User: The target is small ribosomal subunit protein uS9c from Stigeoclonium helveticum: MSQKLYILAKGIGRRKEAVAQVQLLAGSGQFIINGLPANLYLQEDPRSILAIDAPFKQLHVDHSADKDSLQTLDTIVKVQGGGKIGQANAIKLGVARALCEFNGEYRKSLKDSGFLTQDSRIKERRKYGLKKARKAPQYHKR

The starting design is a 67-residue minibinder: DDEQEKALKSMFASNLKKYKESVERLKASTDPKEKAELRNRIRTTAGTLRKLARALRAVREEKKKQQ

In silico complex, binder last:
Amino acid sequence: MSQKLYILAKGIGRRKEAVAQVQLLAGSGQFIINGLPANLYLQEDPRSILAIDAPFKQLHVDHSADKDSLQTLDTIVKVQGGGKIGQANAIKLGVARALCEFNGEYRKSLKDSGFLTQDSRIKERRKYGLKKARKAPQYHKR
Amino acid sequence: DDEQEKALKSMFASNLKKYKESVERLKASTDPKEKAELRNRIRTTAGTLRKLARALRAVREEKKKQQ
């Protein structure tokens, strides 16, 4: 009968008109785009293939202890809009976001390497610590 | 299937090792900056372990339904 797949993490990436919905699952390291192996979908274009693999390659460097876990993640993508290279860049962002949801330790590495460039909402937030009365306990000078 | 469950078990074991090593390192550390980094690593690794445990339970429960 049909078997239910458990999704470990999700991410959405956008580049120009391209939108990529990325899902990470435990498996054997497959990368599937719109039902096709990624290499076939991207027509063996080296530029596009490098783009979608770049977040994983960065984590292999910065988090080498996780290499075995990262190699067994299946990446399933639904992408639409834009051209193939735009789609590849949207997938790259979606993959990076999904990896951050999967393991929060990856966020610093991916952010420092520029894979999370569209995460500008974090910069707009004002934080003074979380408290219900939200007082600015400025007991002090200045 | 068995491939997904096998991968999840492997991921869980790897992250559990990282978690335990981080806890032991935290106990031995005297550097406040290192301690803060280890606490954050422990927190995020614990989150990852919870996700993997949920996935393992779901895969096993689905297998029981199919039997």
């Amino acid at each position: 009968m049909s078997q239910k797949l458990y999704i470990l993490a999700k991410g959405i990436g956008r580049r120009k008109e391209a939108v990529a919905q990325v899902q990470l699952l435990a498996g054997s390291g497959q990368f599937i785009i719109n039902g096709l192996p990624a290499n076939l979908y991207l027509q063996e274009d080296p530029r596009s293939i490098l783009a979608i693999d770049a977040p994983f390659k960065q984590l292999h460097v910065d988090h080498s202890a996780d290499k075995d876990s990262l190699q067994t993640l299946d990446t399933i993508v639904k992408v639409q809009g834009g051209g193939k290279i735009g789609q590849a860049n949207a997938i790259k962002l979606g993959v990076a976001r999904a990896l951050c949801e999967f393991n929060g330790e990856y966020r610093k590495s991916l952010k420092d390497s520029g894979f999370l460039t569209q995460d500008s909402r974090i910069k707009e937030r004002r934080k003074y610590g979380l408290k219900k009365a939200r007082k600015a306990p400025q007991y002090h000078k200045r | 299937d068995d491939e997904q469950e096998k991968a999840l078990k492997s991921m869980f074991a790897s992250n559990l090792k990282k978690y335990k090593e981080s806890v032991e390192r935290l106990k031995a550390s005297t550097d406040p900056k290192e301690k803060a980094e280890l606490r954050n690593r422990i927190r995020t690794t614990a989150g990852t372990l919870r996700k993997l445990a949920r996935a393992l339970r779901a895969v096993r429960e689905e297998k029981k339904k199919q039997q």

Where do they meet?

Model: Binder helix 1 lies against target L8, A26, G27 and the stretch from D66 to L73. Helix 2 runs from target E101–E105 toward Y6 and K4. All structures and outcomes here are computed rather than measured, with each effect drawn from comparing predicted interfaces.

User: Call the best design so far the template. Gain, loss or no change from L8V?

Model: A predicted loss, so the starting design remains the template. Binder L8, in helix 1, rests against target L8 and A26, while the shorter valine reaches only A26. Binder M11 picks up target L8 but leaves S69 and T72, which suggests that it compensates poorly for the missing bulk.

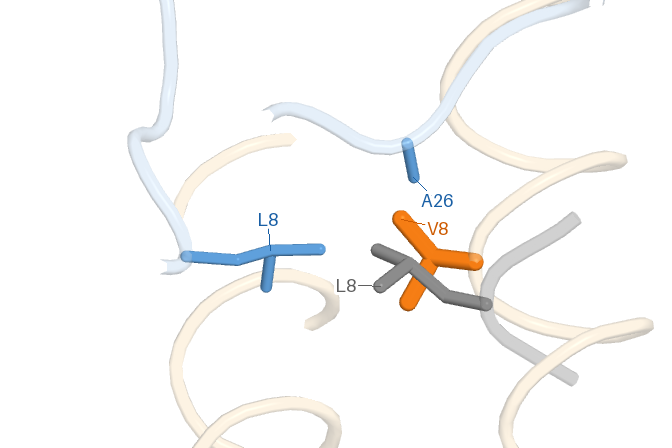
L8V is shown near target L8 and A26, with the old side chain gray, the new one orange and target residues blue. Here and below, any dashes link polar atoms that lie close in one sampled model; a bond that most other predictions lack is treated as absent in the text.

User: Does R41N compromise binding relative to the template?

Model: Yes, it is predicted to, and R41 stays. This helix 2 arginine forms a salt bridge with target E105, which the short, neutral asparagine hardly reaches. Binder T44 and T45 gain hydrogen bonds to E105, but these apparently cannot offset losing the charge pair and the bond from binder T48 to the target F102 backbone.

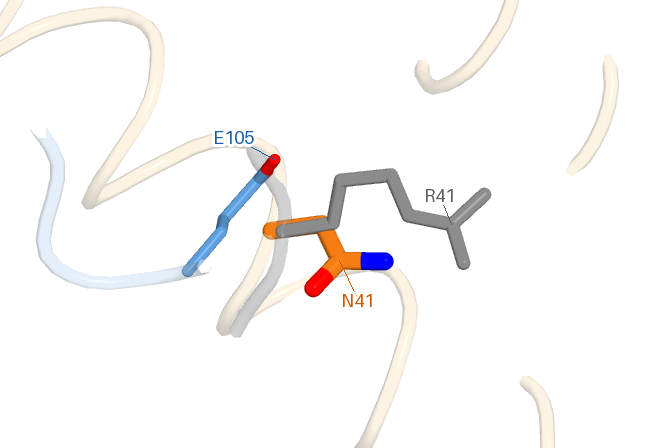
R41N is shown beside target E105.

User: If we swap in E3R, does the binder hold on any differently?

Model: Not really; modelled binding is about the same, and the template stands. In helix 1, E3 touches target G27 and hydrogen-bonds to S28, whereas arginine only grazes them. Since even a charge reversal is tolerated, those contacts probably contribute little.

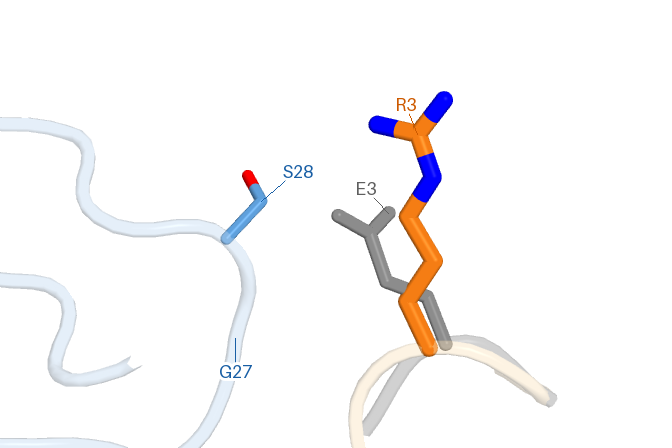
E3R is shown with target G27 and S28.

User: Is L52I likely to strengthen binding?

Model: Yes, that is the prediction, and this mutant becomes the template. L52 in helix 2 sits against target L8, while isoleucine only brushes target L8 and F102. Binder M11 takes over from binder L8 in contacting target L8. Isoleucine's branching may let its neighbors settle differently, but the contacts do not clearly explain the gain.

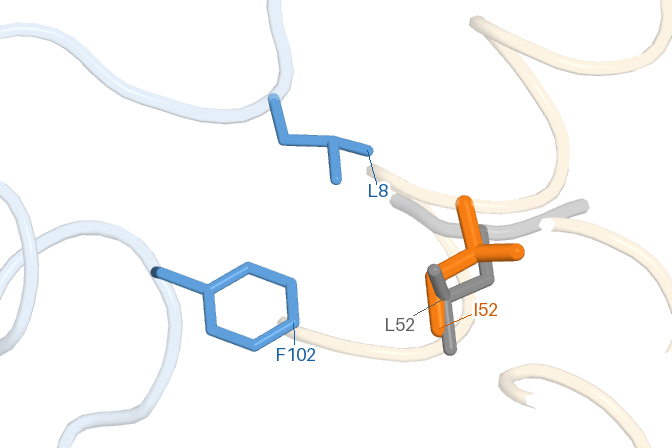
L52I is shown with target L8 and F102.

User: Suppose A7L is introduced. What happens to binding?

Model: It is expected to weaken greatly, so alanine stays. A7 in helix 1 lies against target A26, and with leucine the binder can no longer be placed reliably on the target. There may be room for little more than a methyl group, though no dependable structure confirms a clash.

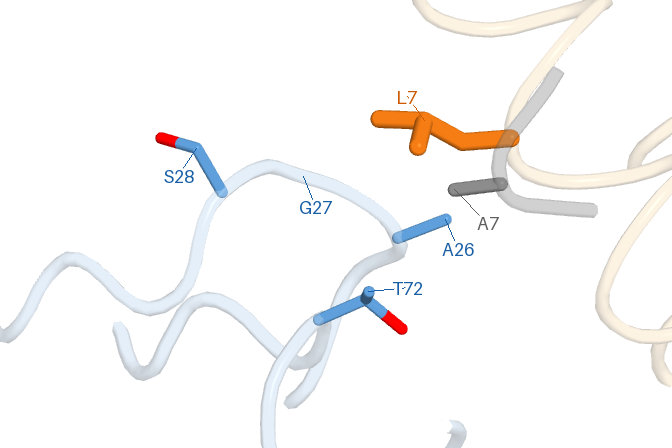
A7L is shown with target A26, G27, S28 and T72.

User: Gain, loss or no change from A58V?

Model: Essentially no predicted change, and the swap is not kept. In the template, A58 of helix 2 touches target L5 and Y6. Valine keeps the Y6 contact and adds a backbone hydrogen bond to it, but loses L5, while binder A55 comes away from Y6. The trades seem to cancel.

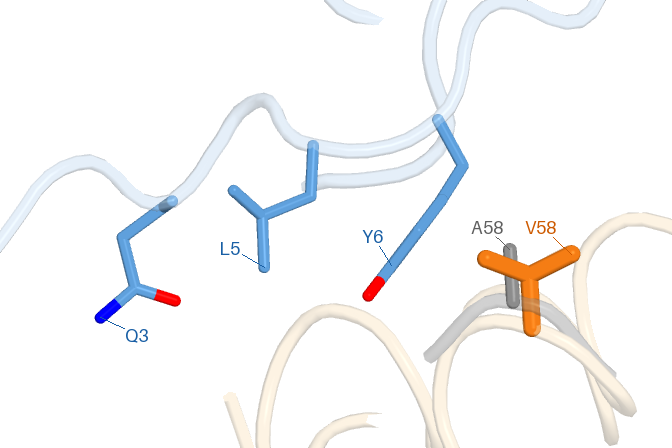
A58V is shown with target Q3, L5 and Y6.

User: Does A58N compromise binding?

Model: Yes, in the prediction it does, so the template keeps A58. Asparagine only skims target L5, and both it and binder A55 lose their packing against target Y6, although new contacts appear elsewhere. Since valine is tolerated, this patch probably prefers a small nonpolar side chain to an amide.

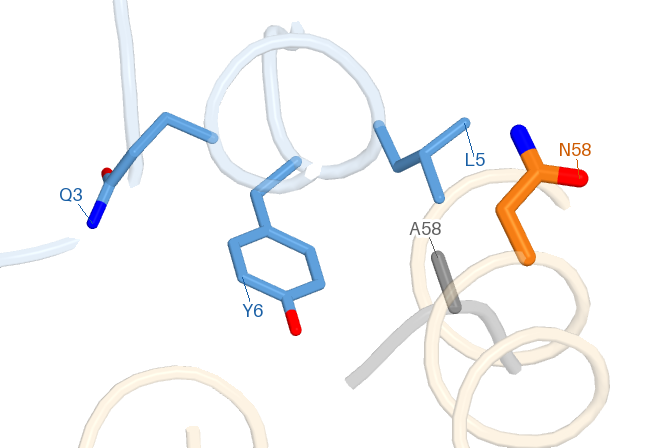
A58N is shown with target Q3, L5 and Y6.

User: With S14Y, does the binder hold the target any differently?

Model: Its predicted hold is slightly weaker, and S14 stays. This helix 1 serine scarcely meets target S69. Tyrosine leans on S69 and hydrogen-bonds to target D66 and the A65 backbone, while binder M11 loses target T72. Fitting the large ring may cost a little more than its bonds return.

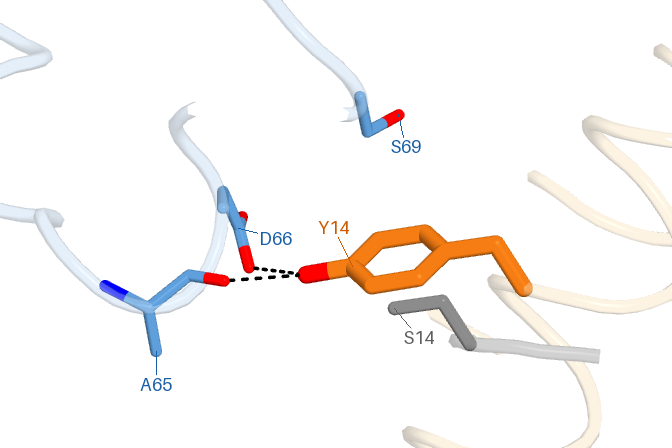
S14Y is shown with target A65, D66 and S69.

User: Is R41W likely to strengthen binding?

Model: No, computed binding is far worse, and the template is unchanged. The mutant yields no trustworthy bound arrangement, so its contacts are unknown. Tryptophan cannot reproduce arginine's salt bridge with target E105, and its rigid bulk may explain why it does more harm than asparagine.

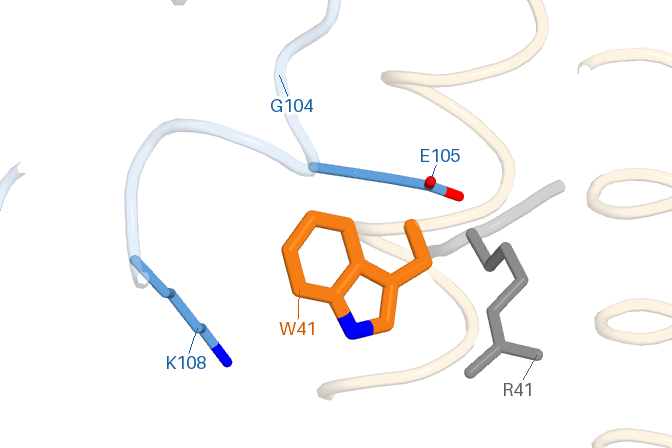
R41W is shown with target G104, E105 and K108.

User: Suppose the binder carries T48V. What happens?

Model: Binding is predicted to improve, and T48V joins L52I in the template. T48 in helix 2 touches target F102 and hydrogen-bonds to its backbone. Valine, with a methyl in place of the hydroxyl, gives up that bond but nestles against target F102 and N103. Binder M11 also trades target T72 for F102, so a more nonpolar setting for that aromatic ring plausibly explains the gain.

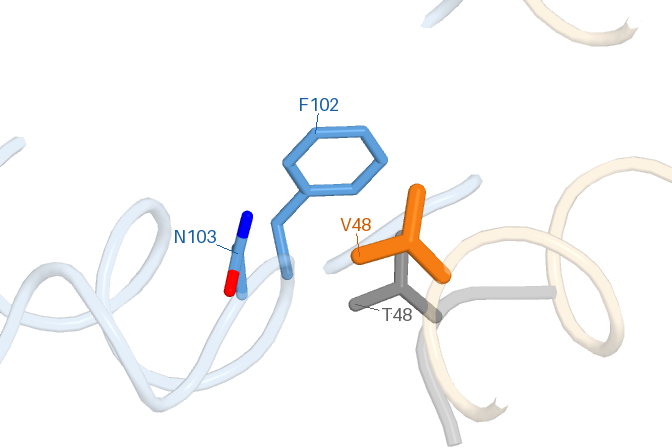
T48V is shown with target F102 and N103.

User: Gain, loss or no change from T44N?

Model: A computed gain, making the template T44N/T48V/L52I. T44 in helix 2 lies against target G104 and E105. Asparagine preserves those contacts and adds a hydrogen bond to the G104 backbone. Its amide reaches farther than threonine's hydroxyl, which probably suits the accessible backbone of a glycine.

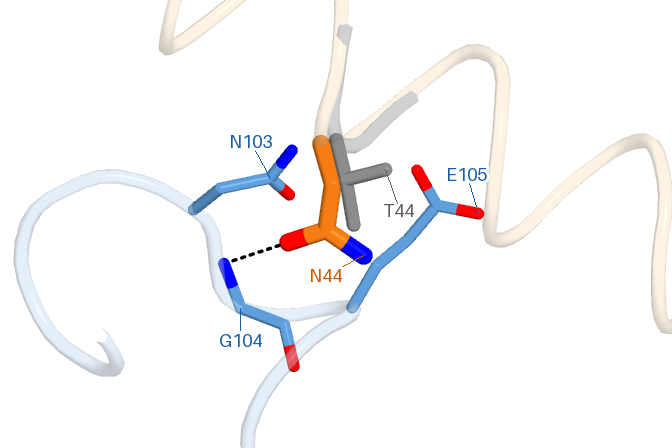
T44N is shown with target N103, G104 and E105.

User: Does Q4E compromise binding relative to that template?

Model: No, it is predicted to roughly match it, and Q4 stays. This helix 1 glutamine only grazes target A26. Glutamate instead touches target L5 and hydrogen-bonds to the Y6 backbone, while binder A58 loses L5. The swap may simply redistribute contacts along the target's N-terminal segment.

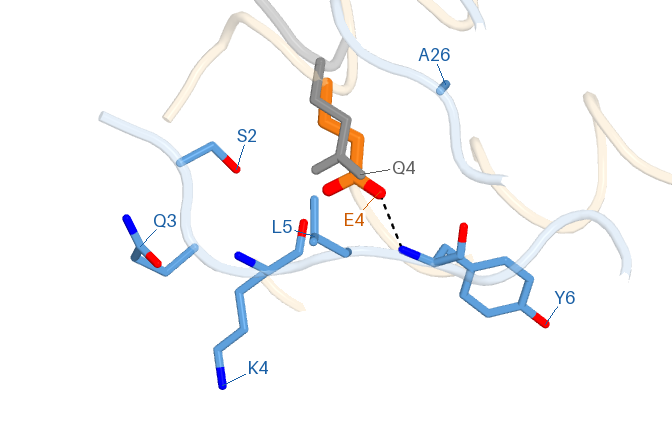
Q4E is shown with target S2 through Y6 and A26.

User: If we swap in E37R, does the hold change?

Model: Not really; expected binding is much as before, so the template stands. Neither side chain at this helix 2 position keeps a consistent contact with the target, which probably explains why reversing the charge matters so little.

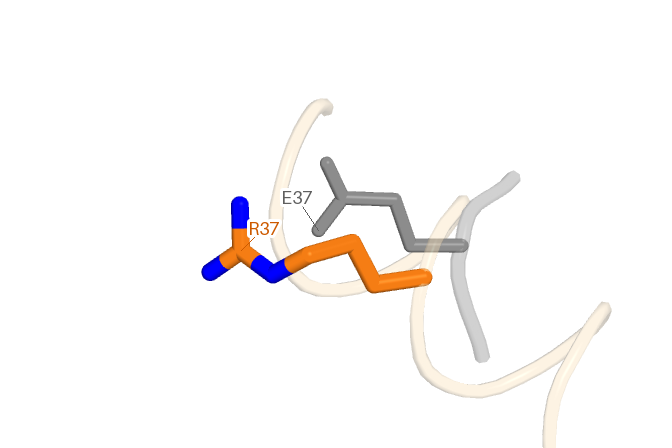
E37R is shown with no target residue close enough to draw.

User: Is R41N likely to strengthen binding on the current template?

Model: No, it is again predicted to weaken it, and arginine stays. Asparagine now rests against target E105 but cannot form the salt bridge, and binder N44 loses its bond to the target G104 backbone. A loss on both templates suggests that merely touching E105 is no substitute for pairing with its charge.

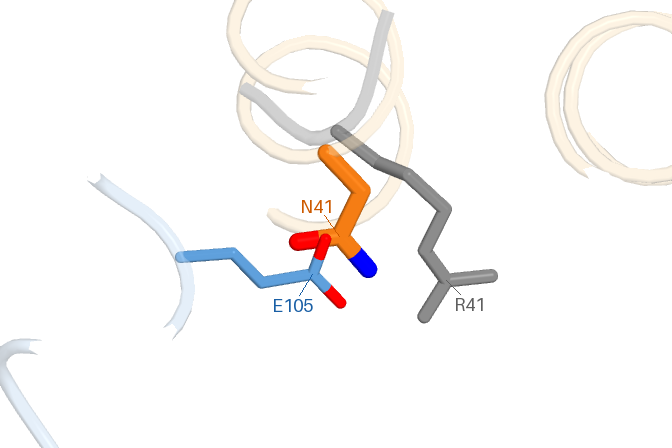
R41N is shown beside target E105.

User: Suppose N44H is introduced. What happens to binding?

Model: Little change is predicted, so N44 stays. Histidine still lies against target G104 and E105, but the bond to the G104 backbone disappears, as does the one from binder N15 to target S69. The backbone bond therefore seems dispensable, perhaps because the ring makes up for it by fitting the surface well.

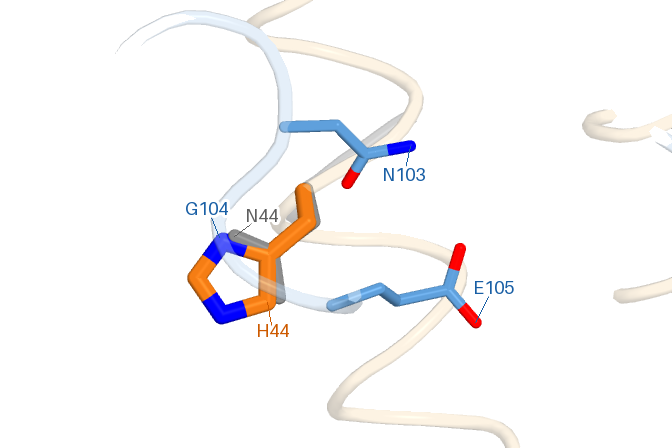
N44H is shown with target N103, G104 and E105.

User: Which design is best overall?

Model: The T44N/T48V/L52I mutant, whose predicted binding is far better than the starting design's and whose interface is modelled with confidence: DDEQEKALKSMFASNLKKYKESVERLKASTDPKEKAELRNRIRNTAGVLRKIARALRAVREEKKKQQ

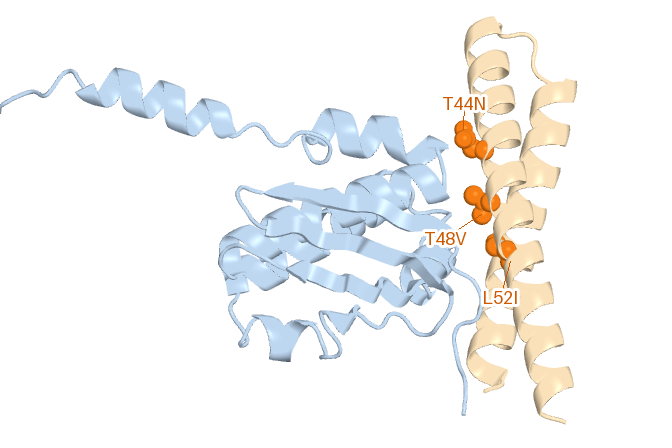
The whole final complex is shown with the target pale blue, the binder pale orange and the side chains of T44N/T48V/L52I as orange spheres.

User: What does this target want from a binder?

Model: The predictions favor a closely fitted nonpolar center. On helix 1, that means a small A7 against target A26 and G27, and leucine over valine at binder position 8. Binder M11 spans target L8, A26, L73 and F102, though no swap tests it. On helix 2, they favor valine at 48 against target F102, isoleucine at 52, and alanine or valine at 58 beside target Y6.

Around that center, they favor binder R41 paired with target E105, and asparagine or histidine at 44 over target G104. Binder N15, K18 and K51 add untested polar links: N15 to target S69, K18 to target D66 and E105, and K51 to the target E101 backbone.

They argue most strongly against bulk at binder position 7 and tryptophan at 41, plainly against asparagine at 41 or 58, and mildly against tyrosine at 14. The charge swaps at 3, 4 and 37 make little difference, and an added hydrogen bond does not by itself mean better predicted binding.